# Tracing replacements in a nanobody against a Photobacterium protein

The target was a cytoplasmic protein from Photobacterium, possibly a single domain of it.

Target sequence: MWTVDQLVEILSKNDQWKIEQTDQTIIIRNQDGVSAYLAIAGEQILVEAPLFPMAMVADIAKLNDMILRTHEMFPLTNISIHTVDGDDYYIAFGSLSSQSKQESIVIEVATLFVNVEGFLDMYQSLLIEA

Starting nanobody, numbered sequentially along the chain: EVQLLESGGGEVQPGGSLRLSCAASGFTLRLFFMSWYRQAPGKQREWVSEIYLDRYIKYAESVKGRFTISRDNAKNTLYLQMSSLRAEDTAVYYCAKRELVFRDSYLYHWGQGTLVTVKP

Predicted structure:
């Protein structure tokens, strides 16, 4: 099982990312300036990136149906709704075993970054005012 | 690192036009909320307009129909086309990048500002 310090070391080998650590969360920033948040949660490694707040969505029911029908087209990354301080956000996330090979962890993070842009492109038509 | 550099300010007669530019580096401009703010002498900084992704565009009521926000993704540059300028539009105009920080509020990055003066 990996520790936070070991994960920072693994992720830092990719020179295209800036790595920061706050308590138990690793912040990974790519060359586009997008951030992903990685943490160990028991026997899993979670990597997440916010997409947009629910308050920006014109038709929540329609977007939720669209997401549920389409997000699996994007490999290794899923979409969920998280509540943070009483506000709901759409979140791109991936989940790995905490015993995953280091190569798999790097692939998961890299794929998440690609998929964030893909999700934004696919779902932006349902945001308020365009 | 994030850098925002505004240009295009200057003096103009009432009813005139100016185009402001904000050259961005260190990030892909399209993927973030990009805004124009302005600050008149003795007043608080106020929001003017913002753009996000391909079609999300909003304006302050005081500038609707006179100002147009746009961007050129290939040049990573944000624009504000201002027309029908009035004395109350005199201000320092700032470009701002807004990032949604997962567990907190937004993180703002600001440019240096560019002065627009509408002569009486």
């Amino acid at each position: 099982m990996w520790t936070v310090d070991q994960l920072v070391e693994i992720l830092s080998k990719n020179d295209q990312w800036k790595i920061e650590q706050t308590d138990q969360t690793i912040i990974i920033r790519n060359q586009d300036g997008v951030s992903a948040y990685l943490a160990i949660a028991g026997e899993q490694i979670l990597v997440e990136a916010p997409l947009f707040p629910m308050a920006m969505v014109a038709d929540i029911a329609k977007l939720n149906d669209m997401i549920l029908r389409t997000h699996e087209m994007f490999p290794l990354t899923n979409i969920s709704i998280h509540t943070v301080d009483g506000d709901d956000y759409y979140i791109a996330f991936g989940s790995l075993s905490s015993q995953s090979k280091q190569e798999s962890i790097v692939i998961e993070v890299a794929t998440l970054f690609v998929n964030v842009e893909g999700f934004l492109d696919m779902y932006q038509s349902l945001l308020i005012e365009a | 690192e994030v850098q925002l550099l505004e240009s295009g300010g200057g003096e103009v007669q009432p009813g005139g036009s100016l185009r402001l530019s904000c050259a961005a580096s260190g990030f892909t401009l399209r993927l973030f909320f990009m805004s124009w703010y302005r600050q008149a002498p003795g007043k608080q900084r106020e929001w003017v307009s913002e753009i996000y992704l391909d079609r999300y565009i909003k304006y302050a009521e005081s500038v609707k129909g006179r100002f147009t926000i746009s961007r050129d993704n290939a040049k990573n540059t944000l624009y504000l086309q201002m027309s029908s300028l009035r004395a109350e539009d005199t201000a320092v105009y700032y470009c701002a990048k807004r990032e949604l920080v997962f567990r907190d509020s937004y993180l703002y990055h600001w440019g240096q500002g560019t002065l627009v003066t509408v002569k009486p």

All structures and outcomes here came from computational prediction, and none was measured in an experiment.

## Candidate 1: G26->N and Y52->D

With G26->N in CDR1 and Y52->D in CDR2, predicted affinity fell steeply from that of the starting design. Binder G26 had only grazed target Q31, whereas binder Y52 had rested against target M56. A carboxylate would be a poor partner for that nonpolar methionine, but the candidate could not be placed reliably on the target, and neither replacement could be blamed alone. The starting design remained the current lead.

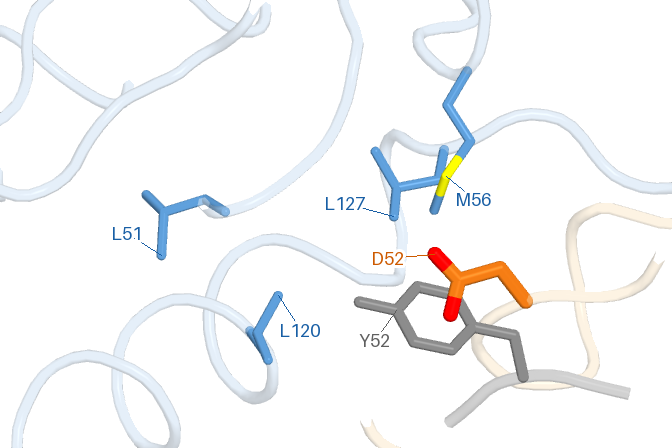
Binder Y52->D near target L51, M56, L120 and L127, with the old side chain gray, the new one orange and target residues blue. Each close-up shows one of several predicted models, with close polar atoms joined by dashes; some don't hold up in repeat predictions, and the text doesn't count them.

## Candidate 2: F27->Y and Y52->I

The calculation disfavored F27->Y in CDR1 paired with Y52->I in CDR2. Binder Y27 packed against target G33, which the phenylalanine had only brushed, and binder I52 reached target P53 as well as M56. However, the nanobody shifted, losing the hydrogen bonds from its T28 to target D32 and the salt bridge from its R30 to target D121. Those losses may have outweighed the new packing, and the pair was dropped.

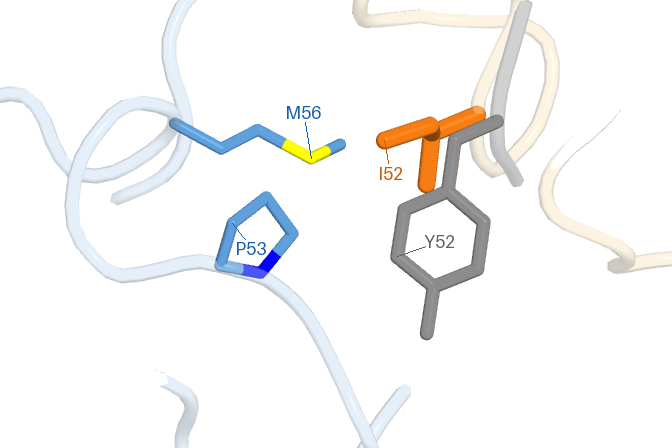
Binder Y52->I beside target P53 and M56, with the old binder laid onto the new pose.

## Candidate 3: L31->Y and R55->W

Combining L31->Y in CDR1 with R55->W in CDR2 was predicted to be severely damaging. Binder L31 had lain against target D32 and E117, while binder R55 had made only glancing contacts. One or both bulky rings may have been hard to accommodate, but no dependable model of the complex emerged to show this. Neither was kept.

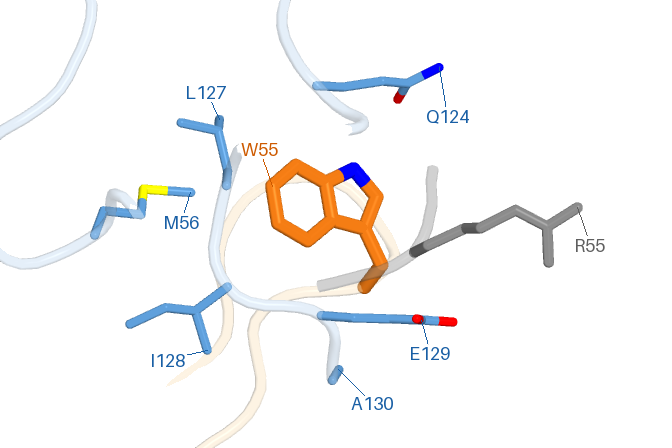
Binder R55->W with target M56, Q124 and L127 through A130.

## Candidate 4: F102->Y

F102->Y in CDR3 left predicted affinity essentially unchanged. The phenylalanine had touched target Y37, E48, P50 and I91, and the tyrosine retained only the first two. The contacts with target P50 and I91 therefore seemed dispensable for this ring. The current lead stayed as it was.

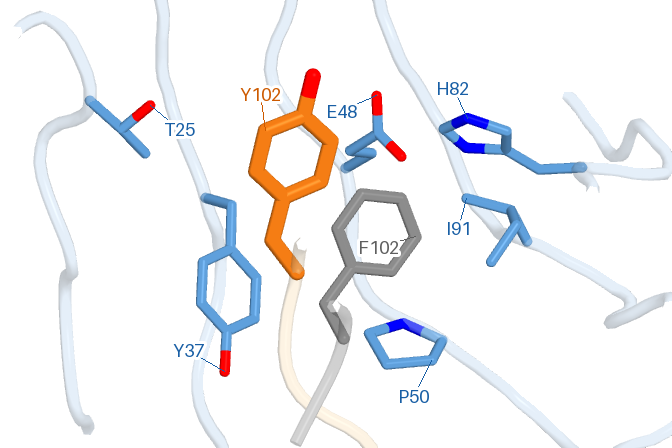
Binder F102->Y among target Y37, E48, P50 and I91.

## Candidate 5: L100->V and S105->G

Predicted affinity rose with two CDR3 replacements, L100->V and S105->G. Binder V100 kept the leucine's packing against target P50 and Y89, adding contact with target V84 and a backbone hydrogen bond to target Y37. Binder G105 skimmed target V84 and D85, where serine had found no consistent partner.

Although binder F102 left target P50 and I91, other loop residues engaged: binder R98 and Y106 hydrogen-bonded to target Y89 and D87, respectively, and binder R103 met target H82. A shorter side chain and a flexible glycine may have let the loop settle more closely, though their contributions could not be separated. This candidate became the current lead.

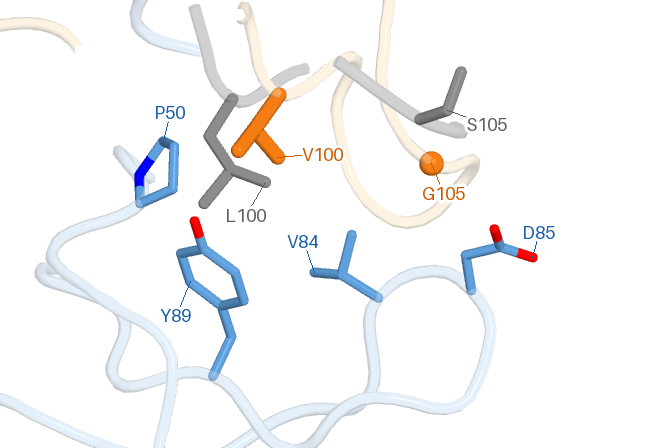
Binder L100->V and S105->G with target P50, V84, D85 and Y89.

## Candidate 6: I57->Y

The CDR2 replacement I57->Y was predicted to be tolerated, without benefit. Both side chains leaned on target A130, the last residue of the chain. An alanine offers little surface, so the larger ring probably had nothing more to cover. Isoleucine was retained.

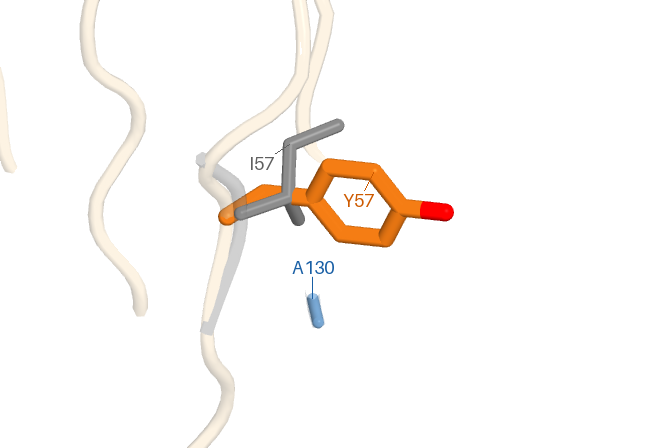
Binder I57->Y next to target A130.

## Candidate 7: F33->Y

The calculation was indifferent to F33->Y in CDR1. Binder F33 had contacted target P53 and M56, while the tyrosine contacted only the methionine and made no hydrogen bond to the target. Losing the proline contact apparently mattered little, and the current lead was unchanged.

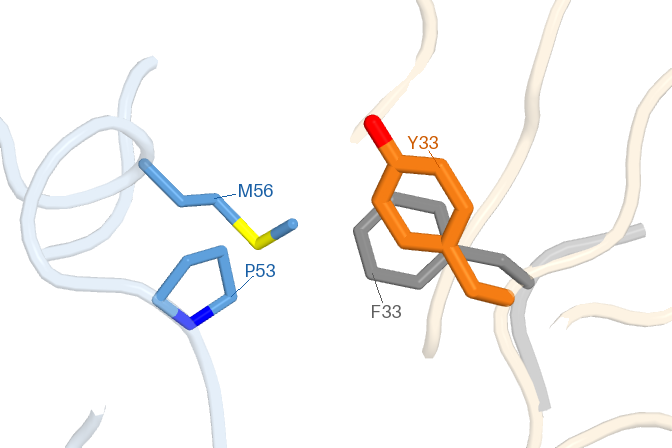
Binder F33->Y beside target P53 and M56.

## Candidate 8: F33->Y and V101->I

When F33->Y was combined with V101->I in CDR3, predicted affinity again held level. Binder Y33 touched target M56 as in the previous candidate, and binder I101, like the valine, only grazed target Y37. The extra carbon seemed to bury nothing useful, and neither replacement was carried forward.

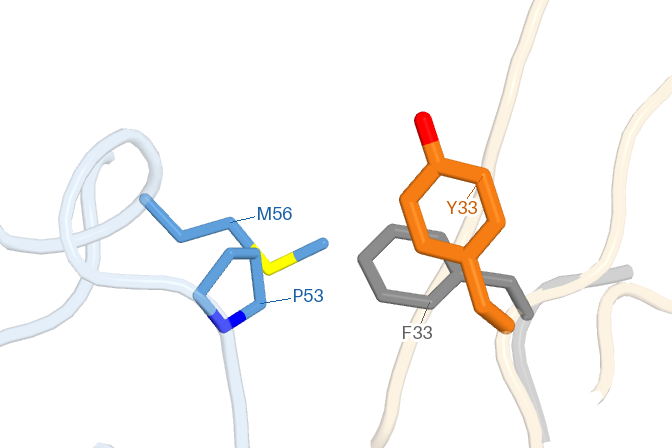
Binder F33->Y in this pair, with target P53 and M56.

## Candidate 9: F32->W and L53->V

F32->W in CDR1 and L53->V in CDR2 together lowered predicted affinity. Binder W32 exchanged packing against target G33 and V34 for a hydrogen bond to the backbone of that glycine. The shorter binder V53 lost the leucine's hold on target L120 and Q124. The nanobody also moved, gaining some CDR3 contacts but separating its T28 from target D32. Lost packing at either position could have been responsible, and both replacements were discarded.

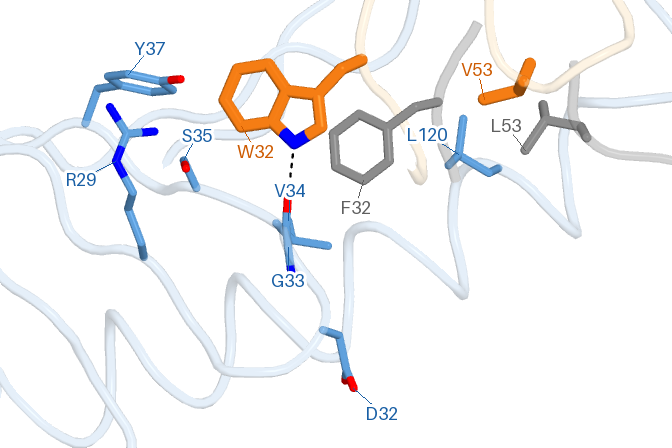
Binder F32->W and L53->V with target D32, G33, V34 and L120.

## Candidate 10: V100->Y

V100->Y in CDR3 was neither favored nor disfavored by the calculation. The tyrosine still covered target P50 and Y89, but gave up target V84 and the backbone hydrogen bond to target Y37. The hydrogen bonds from binder R98 and Y106 also disappeared, while binder R55 gained contact with target E129. The contacts did not explain why so much change cost so little. Valine stayed.

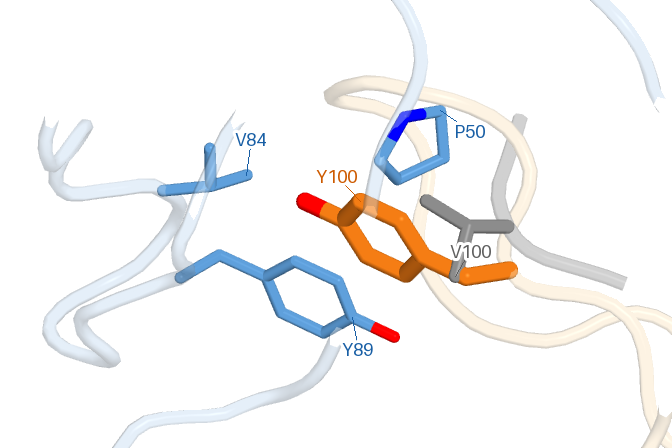
Binder V100->Y against target P50, V84 and Y89.

## Candidate 11: Y52->F

Y52->F in CDR2 was predicted to be advantageous. In the current lead, binder Y52 had packed against target M56 and hydrogen-bonded to the backbone of target L51. Phenylalanine preserved the packing without the bond. A hydroxyl must shed water to enter an interface, and in these nonpolar surroundings its hydrogen bond may not have repaid that cost. The replacement joined the current lead.

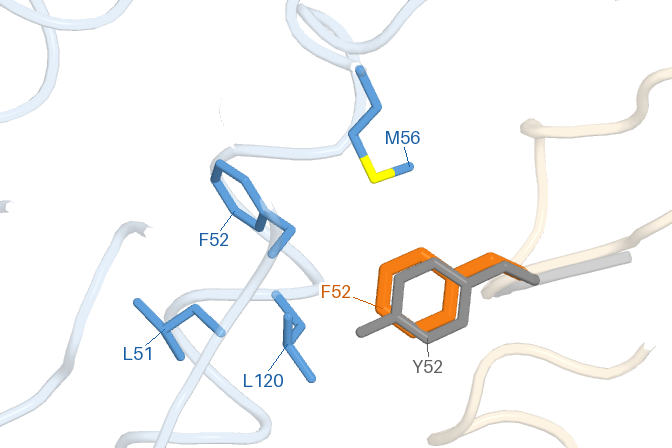
Binder Y52->F among target L51, F52, M56 and L120.

## Candidate 12: F52->R and V100->A

Predicted affinity fell sharply with F52->R in CDR2 and V100->A in CDR3. Binder R52 hydrogen-bonded to the backbone of target L51 but left target M56, and binder Y56 lost target I128. Binder A100 kept target P50 and Y89 while losing V84 and the bond to Y37. Tyrosine at binder position 100 had lost those same contacts harmlessly, so the charge at position 52 was the likelier cause, though it was not tested alone. The pair was rejected.

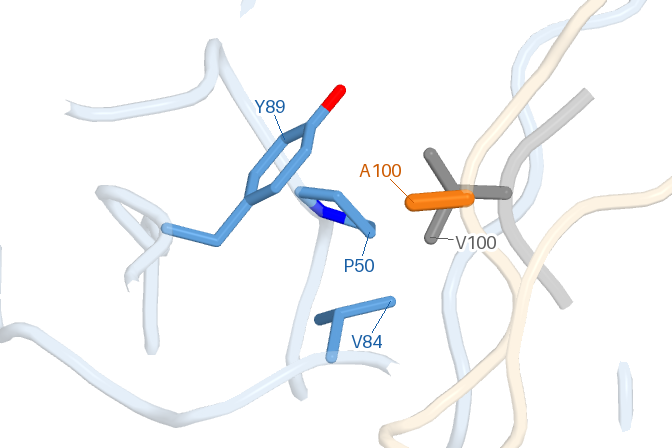
Binder V100->A with target P50, V84 and Y89.

## Candidate 13: F102->Y

Made on the updated current lead, F102->Y was once more predicted to be tolerated, with no gain. Either residue packed against target Y37 and E48 and formed a backbone hydrogen bond to the former. The shared ring and main chain seemed to do the work at this CDR3 position, and phenylalanine remained.

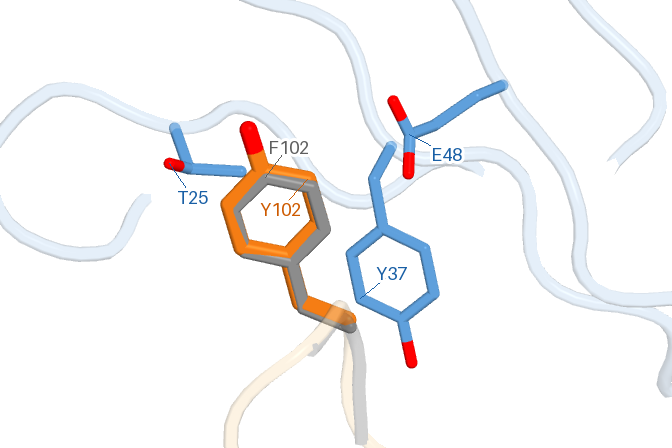
Binder F102->Y near target T25, Y37 and E48.

## Candidate 14: V101->P

V101->P in CDR3 was disfavored by the calculation. Valine had only brushed target Y37, and proline found packing against target Y89. Next door, however, binder V100 lost target P50, V84 and its backbone hydrogen bond to Y37. Proline restricts main-chain geometry and lacks an amide hydrogen, so it probably distorted the loop in a way isoleucine had not. It was not kept.

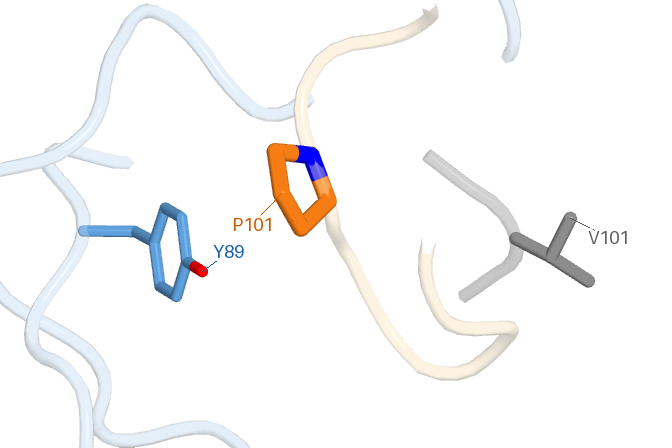
Binder V101->P beside target Y89, with the old binder laid onto the new pose.

## Candidate 15: T28->S and L53->W

The pairing of T28->S in CDR1 with L53->W in CDR2 was predicted to be damaging. Serine reproduced the threonine's contacts with target D32. Tryptophan kept target L120 and Q124, spread onto E117 and D121, and hydrogen-bonded to the latter. Meanwhile, binder R30 switched its salt bridge from target D121 to E117, binder D54 lost its backbone hydrogen bond to target Q124, and binder I57 left target A130. The large ring may have gained contacts at its neighbors' expense, although the serine could not be cleared. Both were dropped.

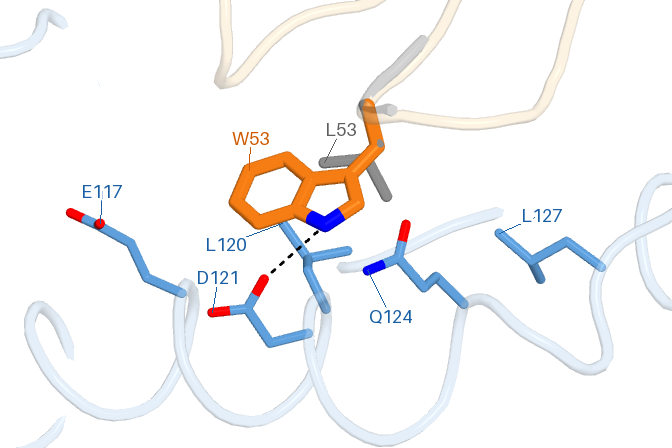
Binder L53->W against target E117, L120, D121 and Q124.

## Candidate 16: Y106->K

Predicted affinity fell with Y106->K in CDR3. The tyrosine had lain against target V84 and Y89 and hydrogen-bonded to target D87. Lysine made no lasting contact, despite the nearby negative charge, and binder R103 also parted from target H82. Since candidate 10 had lost the bond to target D87 without penalty, the ring's packing was probably the greater loss. Tyrosine was retained.

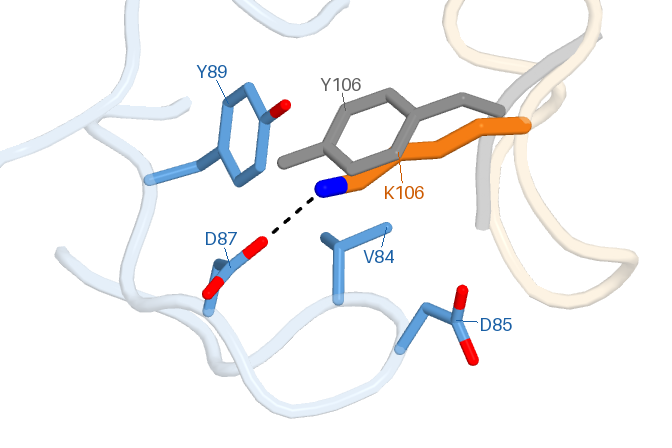
Binder Y106->K with target V84, D85, D87 and Y89.

## Candidate 17: F33->V

The calculation favored F33->V in CDR1. Phenylalanine had packed against target P53 and M56, whereas valine scarcely reached the methionine, and binder F102 also lost contact with target E48. These losses did not explain the improvement. One possibility, consistent with the neutral result for tyrosine, was that removing a ring relieved crowding around target M56. This candidate became the current lead.

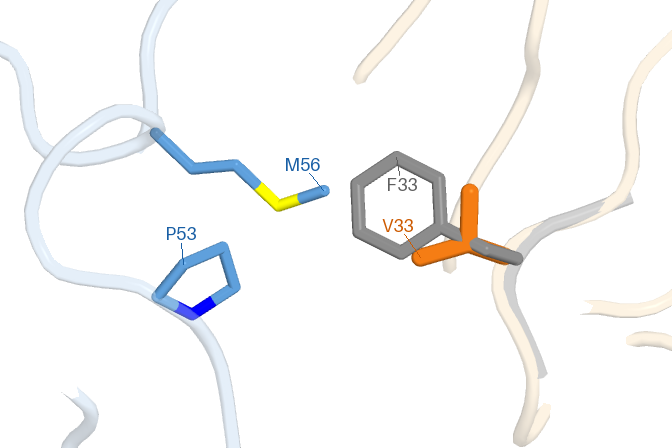
Binder F33->V beside target P53 and M56.

## Candidate 18: Y56->M

With Y56->M in CDR2, predicted affinity fell. Binder Y56 had spanned target M56 and I128, but the new side chain reached only target M56. A broad, rigid ring apparently bridged these two nonpolar residues better than a narrow, flexible chain. The current lead kept its tyrosine.

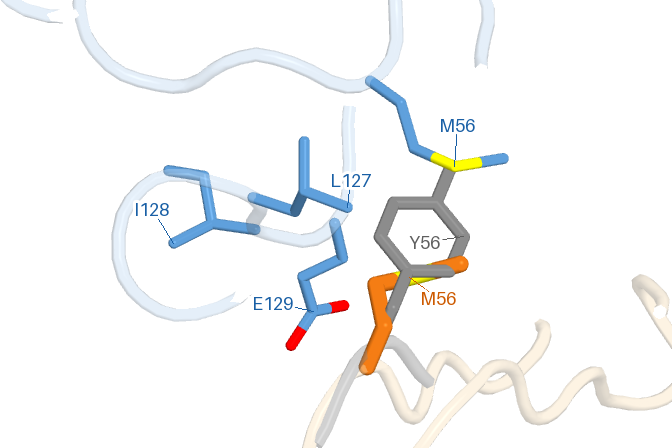
Binder Y56->M with target M56, L127, I128 and E129.

## The final design: F33->V, Y52->F, L100->V and S105->G

Candidate 17 was the best design overall. With these four replacements, its predicted affinity stood far above that of the start, and its interface was modelled with confidence.

Final sequence: EVQLLESGGGEVQPGGSLRLSCAASGFTLRLFVMSWYRQAPGKQREWVSEIFLDRYIKYAESVKGRFTISRDNAKNTLYLQMSSLRAEDTAVYYCAKREVVFRDGYLYHWGQGTLVTVKP

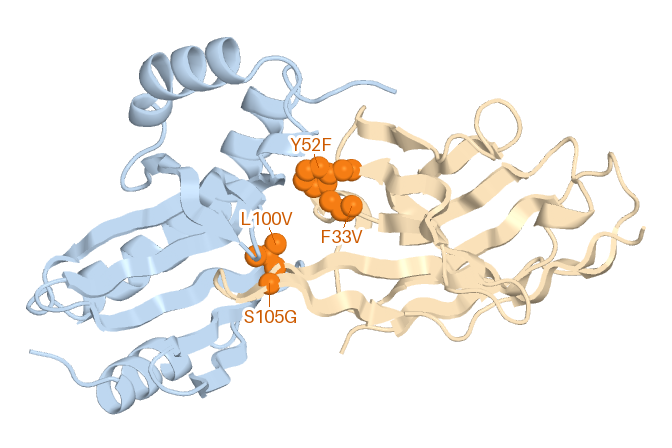
The whole final complex, with the target pale blue, the binder pale orange and the side chains that differ from the start as orange spheres.

## What the predictions favored against this target

In CDR2, the predictions favored nonpolar packing. Binder F52 sat against target F52, M56 and L127, and binder Y56 bridged target M56 and I128. Leucine at binder position 53 fitted against the target helix at L120 and Q124. Candidates with a smaller or larger residue there fared worse, and those with a charge at binder position 52 far worse, although each carried a second replacement.

In CDR3, the favored combination was a compact V100 with a flexible G105, alongside an aromatic Y106 covering target V84 and Y89. Binder position 102 accepted either phenylalanine or tyrosine against target Y37. In the final model, binder E99 and R103 added salt bridges to target R29 and E48, respectively.

In CDR1, binder T28 hydrogen-bonded to target D32, binder R30 paired with target D121, and binder F32 covered target G33 and V34. At binder position 33, valine was preferred to a ring.

The predictions argued against charge facing target M56, proline at binder position 101, removal of the rings at binder positions 56 and 106, and changes that pulled CDR1 away from target D32.